# An antibody Fv against a chemotaxis protein

Target chemotaxis protein: MPLPIVIADDSLLARKLLTKALPGGWDVEVTYAANGREALALYRDGKASVMFLDLTMPDMSGYQVLETLRHEDLNTFVIVVSADIQPQAQARVRELGAIAFVAKPVTSEALLPILKEYGLYA

Starting Fv, with VH and VL each numbered sequentially: VH: QVQLQQPGAELVKPGASVKMSCKASGYTFTSYIMTWVKQRPGQGLEWIGDIDPYSGRTNYNEKFKSKATLTVDTSSSTAYMQLRSLTSEDSAVYYCARKFHNLPRGLDGLAYWGQGTSVTVSS VL: DIVLTQSPVSLAVSLGQRATISCRASESVRYILLNVLYWYQQKPGQAPKLLIYRASKLQSGIPARFSGSGSRTDFTLTIHPVEADDVATYYCQQSYSLPRTFGGGTKLEIK

Folding the sequences together gives this model.
């Protein structure tokens, strides 16, 4: 079965660019969220074995999504995707349970080592 | 430097309760789940449960659910385990331990351990 | 509950030789491509020490003579070459499912 993943970003362009950056041959089923509440709903529906998560979204930020997931038994691999490359932001998302931080713009080259490290891509 | 300090020994009477501490230092206490492990003399290791100091959420091994209660005091960076209705089978060393990272799906091992509290239940 | 069966219960190995310790899980502990299995060393009077995480990854500060291998249900800890400091009991542990469980332990002695 394809691996269910969520791309959570309020920007349609950002969602399209990230989709194109996914490595070739990765057997995934992509679902999109435009805000944090949609991202959590998809997670609770079993569609987020992996979640690519933007930090800046309306209504519920990526930080708030991470905090909520922290309480829900850590059933998803969260990769934060952000333009904010400050070390403090990176450290905070890791303490909240993200497995990785990837700077925008996202490339397959940046994603591959992370996906291999956590057994998500061959 | 991550450290987990536990009292060395507790001598208690059957039927009583004991509450033991695990004082954490060298890291942000609320960022990491705290795990408790039992080891009877000459025996292997048993997972008791864990607690997330951020939310207070707990997971218990069903075997220990009526025996142990896990709590935290975030103001003192201290985790607690209370054992109730003590019997000789509760005589053991009890460890607190912390994962190396907060990774999903249990992908992180117990990298930091206290030195253990030896509980002796004596009539 | 996932039961972890270690073999042998004890072994004696000459200095410089290879020690091989087996851990068999009653169910697969593999999530996607990763095995959620760990190896610990415990010396008398001490807390366990993490050696190997996710079946095959060497923990920081652990000598390279320790290695782990295996997948799904069958796992091996290898110590080569064995040194005097390796006298200990070794435990496997799975965190794939609740409750988390440990193997029964394998005691290593020097021959």
């Amino acid at each position: 079965m394809p691996l269910p993943i969520v791309i959570a970003d309020d920007s349609l362009l950002a969602r399209k660019l990230l989709t194109k950056a996914l490595p070739g041959g990765w057997d995934v089923e992509v679902t999109y969220a435009a805000n944090g509440r949609e991202a959590l709903a998809l997670y609770r529906d079993g569609k987020a074995s992996v979640m690519f998560l933007d930090l800046t979204m309306p209504d519920m930020s990526g930080y708030q999504v991470l905090e909520t997931l922290r309480h829900e038994d850590l059933n998803t691999f969260v990769i934060v995707v952000s333009a904010d490359i400050q070390p403090q932001a990176q450290a905070r998302v890791r303490e909240l349970g993200a497995i990785a931080f990837v700077a925008k713009p996202v490339t397959s080259e940046a994603l591959l080592p992370i996906l291999k490290e956590y057994g998500l891509y061959a | 430097q991550v450290q987990l300090q536990q009292p060395g020994a507790e001598l208690v009477k059957p039927g009583a309760s004991v509450k033991m501490s695990c004082k954490a230092s060298g890291y942000t206490f609320t960022s990491y789940i705290m795990t408790w492990v039992k080891q009877r003399p000459g025996q292997g290791l048993e997972w008791i449960g864990d607690i997330d100091p951020y939310s207070g959420r707990t997971n218990y091994n069903e075997k220990f659910k009526s025996k142990a209660t896990l709590t935290v005091d975030t103001s003192s960076s201290t985790a607690y385990m209370q054992l109730r209705s003590l019997t000789s089978e509760d005589s053991a060393v009890y460890y607190c331990a912390r994962k190396f990272h907060n990774l999903p799906r249990g992908l992180d091992g117990l990298a930091y351990w206290g030195q253990g509290t030896s509980v002796t239940v004596s009539s | 509950d996932i039961v972890l069966t270690q073999s042998p219960v004890s072994l004696a190995v000459s200095l410089g030789q290879r020690a091989t310790i087996s851990c068999r899980a009653s169910e697969s502990v593999r999530y996607i491509l990763l095995n959620v299995l760990y190896w610990y060393q415990q010396k008398p009077g001490q807390a366990p020490k993490l050696l190997i995480y996710r079946a095959s990854k060497l923990q920081s500060g652990i000598p390279a003579r320790f290695s782990g291998s295996g997948s799904r249900t069958d796992f091996t800890l290898t110590i080569h070459p064995v040194e005097a400091d390796d006298v200990a009991t070794y435990y496997c542990q799975q965190s794939y499912s609740l409750p988390r469980t440990f193997g029964g332990g394998t005691k290593l002695e020097i021959k």

All structures and outcomes here are computed predictions, not laboratory measurements.

## Around target F77 and D73

How does the starting design fare with VH P104I + VL Y31T + VL L34D?

Prediction: It ranks far worse. Originally, VH P104 and VL Y31 lie against target F77, and VL L34 against target Y118 and G119. The variant has no reliable pose. Losing nonpolar cover may hurt, but the replacements cannot be judged separately.

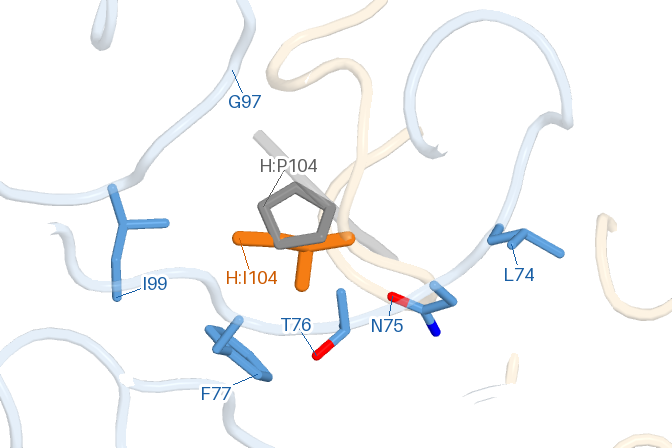
VH P104I beside target T76, F77 and I99, with the old side chain gray, the new orange and target residues blue. Each close-up shows one of several predicted models, with close polar atoms joined by dashes; a bond that most other predictions lack is treated as absent in the text.

What does VH N59L do?

Prediction: It is deleterious. The asparagine grazes target D73, while leucine makes no stable contact, and VH L103 leaves target Y118. A polar residue may better suit this acidic neighbor.

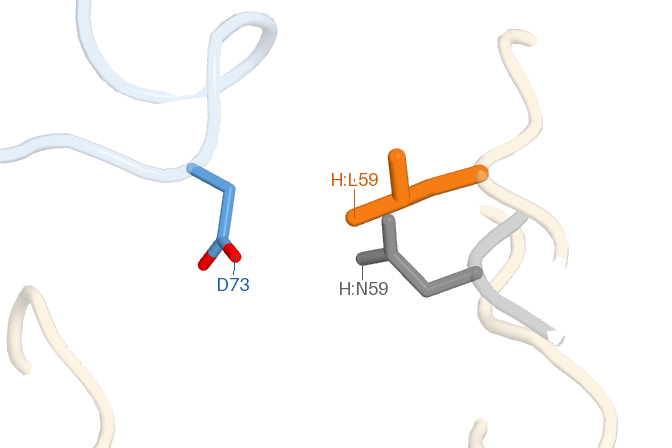
VH N59L near target D73.

What about VH G106H in CDR-H3?

Prediction: This is a gain and becomes the baseline. Glycine has no lasting contact, whereas histidine hydrogen-bonds to target D73. That bond plausibly outweighs the one lost between VL R54 and the target E117 backbone.

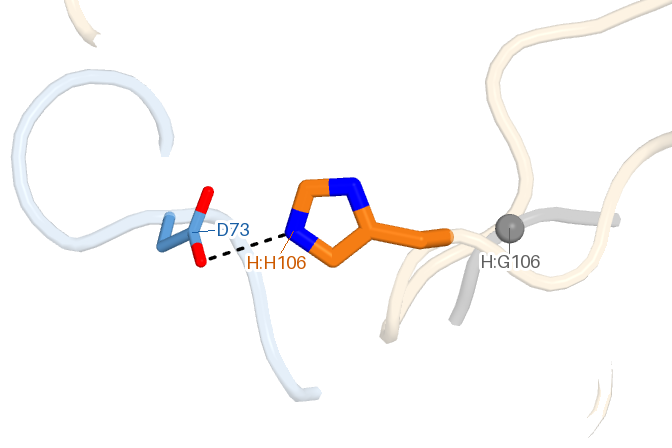
VH G106H with target D73.

## The target surface near R70 and H71

How does VH R57Y + VH N59L + VL Y31Q compare?

Prediction: It ranks far below the baseline. VH 57 moves from target D73 to H71, VH L59 meets D73, and VL Q31 still touches target F77. Despite new hydrogen bonds elsewhere, VH Y54 and VH T30 lose target R70, suggesting a disturbed fit.

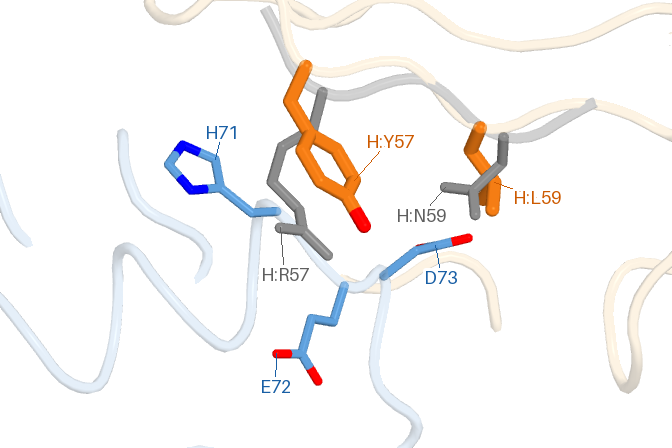
VH R57Y + VH N59L near target H71, E72 and D73, with the old binder overlaid on the new pose.

Does VH N102S matter?

Prediction: It is neutral, and the baseline stays. Asparagine only brushes target R70 and G97, and serine only G97, so this side chain probably contributes little.

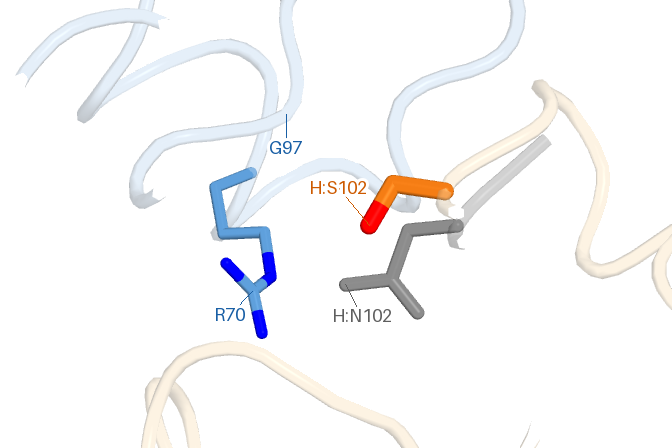
VH N102S near target R70 and G97.

And VH T30Q?

Prediction: The ranking is about the same, and it is not kept. Both residues hydrogen-bond to target R70 through their backbone, which likely explains the tolerance.

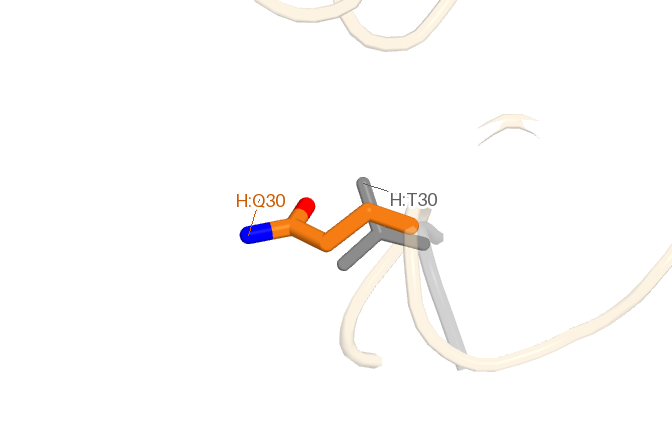
VH T30Q, with no target residue close enough to draw.

## CDR-H3 and the target's C-terminal end

What follows from VH K99S + VH L107I + VH L110I?

Prediction: The variant is a better predicted binder and becomes the baseline. VH I107 touches target F77 as leucine did, and the other replaced positions make no stable contact. VH L103 now reaches F77 too, and VH H101 bonds to the target R94 backbone. The loop may settle differently, though no single replacement can be credited.

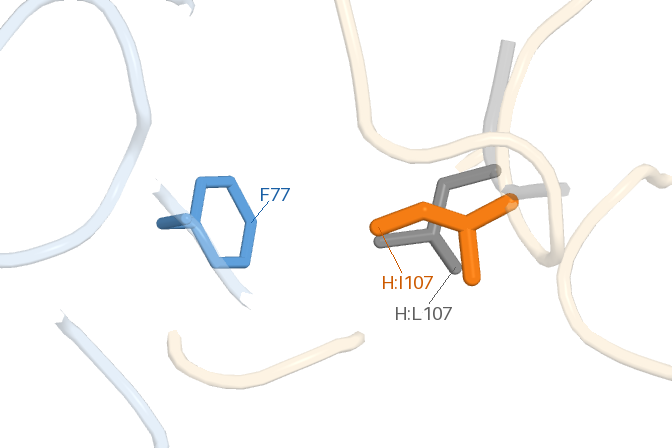
VH L107I against target F77.

What is the effect of VH N102P + VL V29P + VL L33Y?

Prediction: It is a loss. VL Y33 preserves leucine's contacts with target G119, Y121 and A122, and neither proline makes substantial contact. However, VL R54 and VL K57 lose their bonds to target E117, perhaps because the prolines alter loop shape.

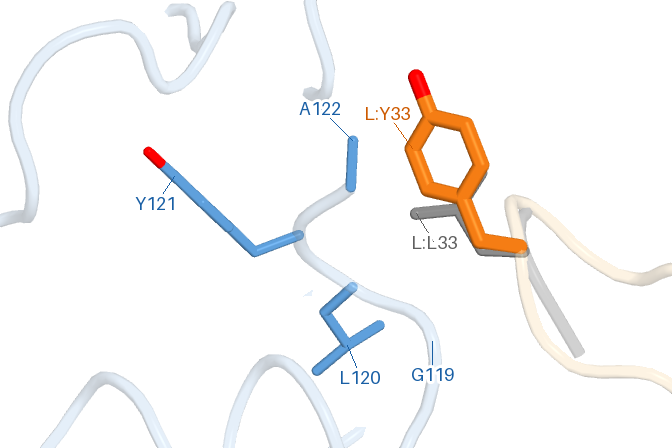
VL L33Y beside target G119, Y121 and A122.

Where does VH D52A + VH L103I + VL L33E rank?

Prediction: It ranks lower. Alanine removes the VH D52 salt bridge to target R70, and VH I103 only skims target F77, leaving Y118. VL E33 keeps the backbone bond to target G119 but loses Y121 and A122. Any of these losses could contribute.

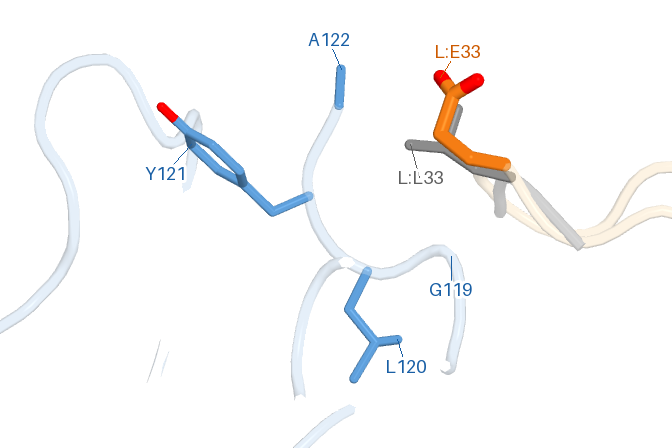
VL L33E beside target G119, Y121 and A122.

How about VH R57Y + VH P104Q + VL R54H?

Prediction: The result is a large loss. VH Y57 touches target D73 but lacks arginine's bond to the H71 backbone. VH Q104 gives up target T76 while reaching G97 and I99. VL H54, shorter and usually uncharged, loses the salt bridge to target E117. The causes cannot be separated.

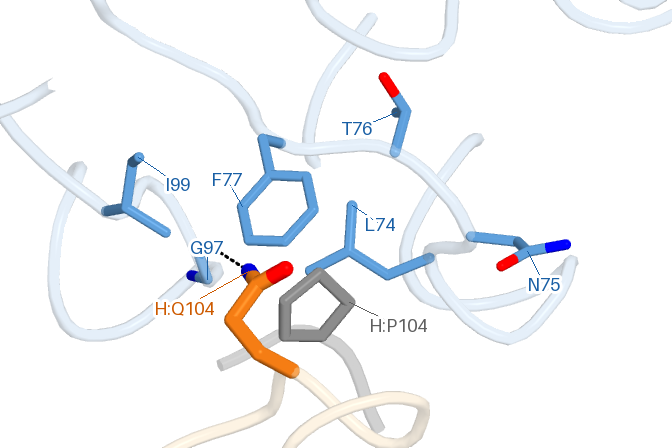
VH P104Q among target T76, F77, G97 and I99.

What happens with VH S31G + VH P104L + VL L33I?

Prediction: It is a much poorer predicted binder. VH G31 loses serine's backbone bond to target R70, and VL I33 loses leucine's to target G119. VH L104 still touches target T76 and F77, so if that replacement hurts, proline's rigidity may be what is missing.

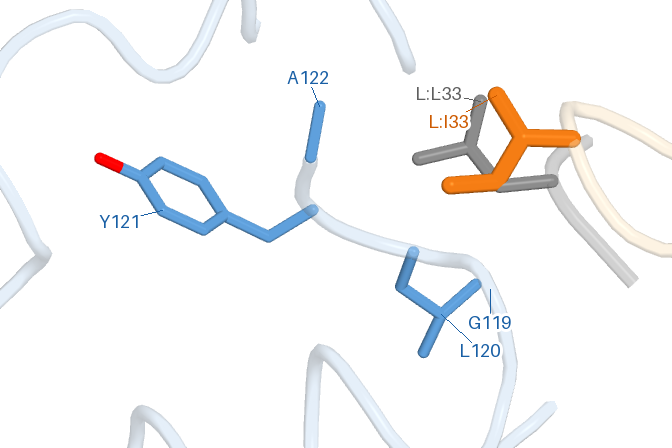
VL L33I near target G119, Y121 and A122.

## The target loop around D73 and L74

How does VH N102S + VH L103F + VH D108A fare?

Prediction: It is beneficial and becomes the baseline. VH 103 shifts from target F77 and Y118 to R70, L74 and G97, where a flat ring can cover nonpolar surface. VH S102 and VH A108 make no stable contact. The serine alone was neutral earlier, so the ring or the removed charge is the likelier cause.

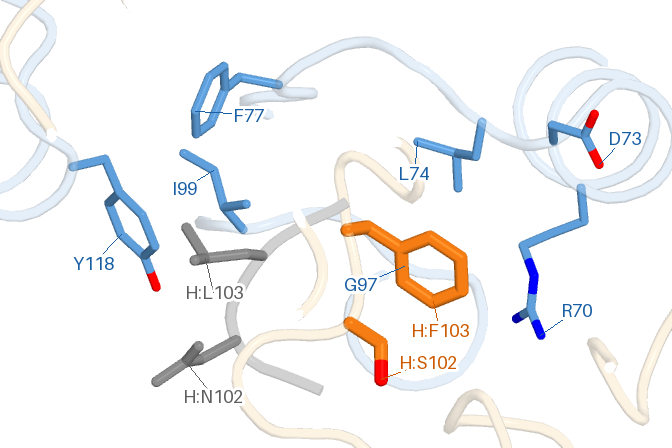
VH L103F + VH N102S near target R70, L74, F77 and G97.

What comes of VH R57T + VH R105W + VH I107L?

Prediction: It ranks far worse. Both arginines form salt bridges with target D73 in the baseline, which neither threonine nor tryptophan can do. VH 105 also loses its backbone bond to target L74, while VH L107 still meets target F77. Lost charge pairing is a likely cause.

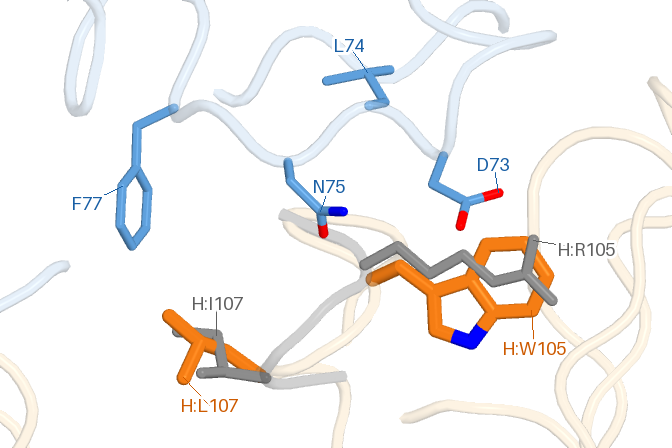
VH R105W + VH I107L near target D73, L74, N75 and F77.

What does VH R57I do alone?

Prediction: It is deleterious. Isoleucine still touches target H71 but loses the salt bridge to D73, suggesting that arginine's charge and reach matter here.

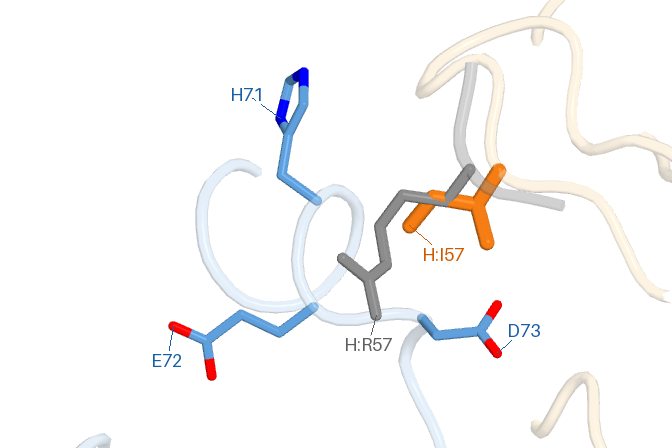
VH R57I near target H71, E72 and D73.

## The design and its target

The best design is predicted to rank far above the start, with a confidently modelled interface. It carries K99S + N102S + L103F + G106H + L107I + D108A + L110I, all in VH.

Its sequence: VH: QVQLQQPGAELVKPGASVKMSCKASGYTFTSYIMTWVKQRPGQGLEWIGDIDPYSGRTNYNEKFKSKATLTVDTSSSTAYMQLRSLTSEDSAVYYCARSFHSFPRHIAGIAYWGQGTSVTVSS VL: DIVLTQSPVSLAVSLGQRATISCRASESVRYILLNVLYWYQQKPGQAPKLLIYRASKLQSGIPARFSGSGSRTDFTLTIHPVEADDVATYYCQQSYSLPRTFGGGTKLEIK

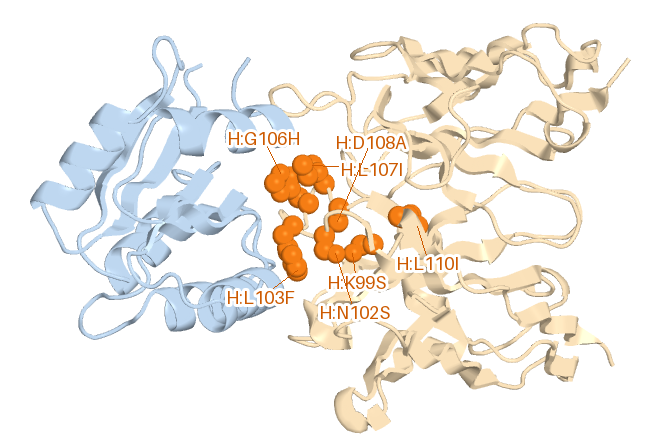
The final complex, with the target pale blue, the binder pale orange and replaced side chains as orange spheres.

The predictions favor complementary charges: arginines at VH 57 and VH 105 for target D73, and aspartate at VH 52 for target R70. They favor histidine at VH 106, which bonds to target N75 in the final design.

Nonpolar and aromatic side chains carry much of the rest. VH Y54 and VH F103 lie against target R70, while VH P104, VH I107 and VL Y31 surround target F77. VL I32, L33 and L34 cover the target's C-terminal end, with a backbone bond to G119.

The models advise against isoleucine at VH 57 and leucine at VH 59. Every variant replacing VH P104 or VL L33 also ranks lower, though always with other changes present. VH T30Q and VH N102S appear tolerated.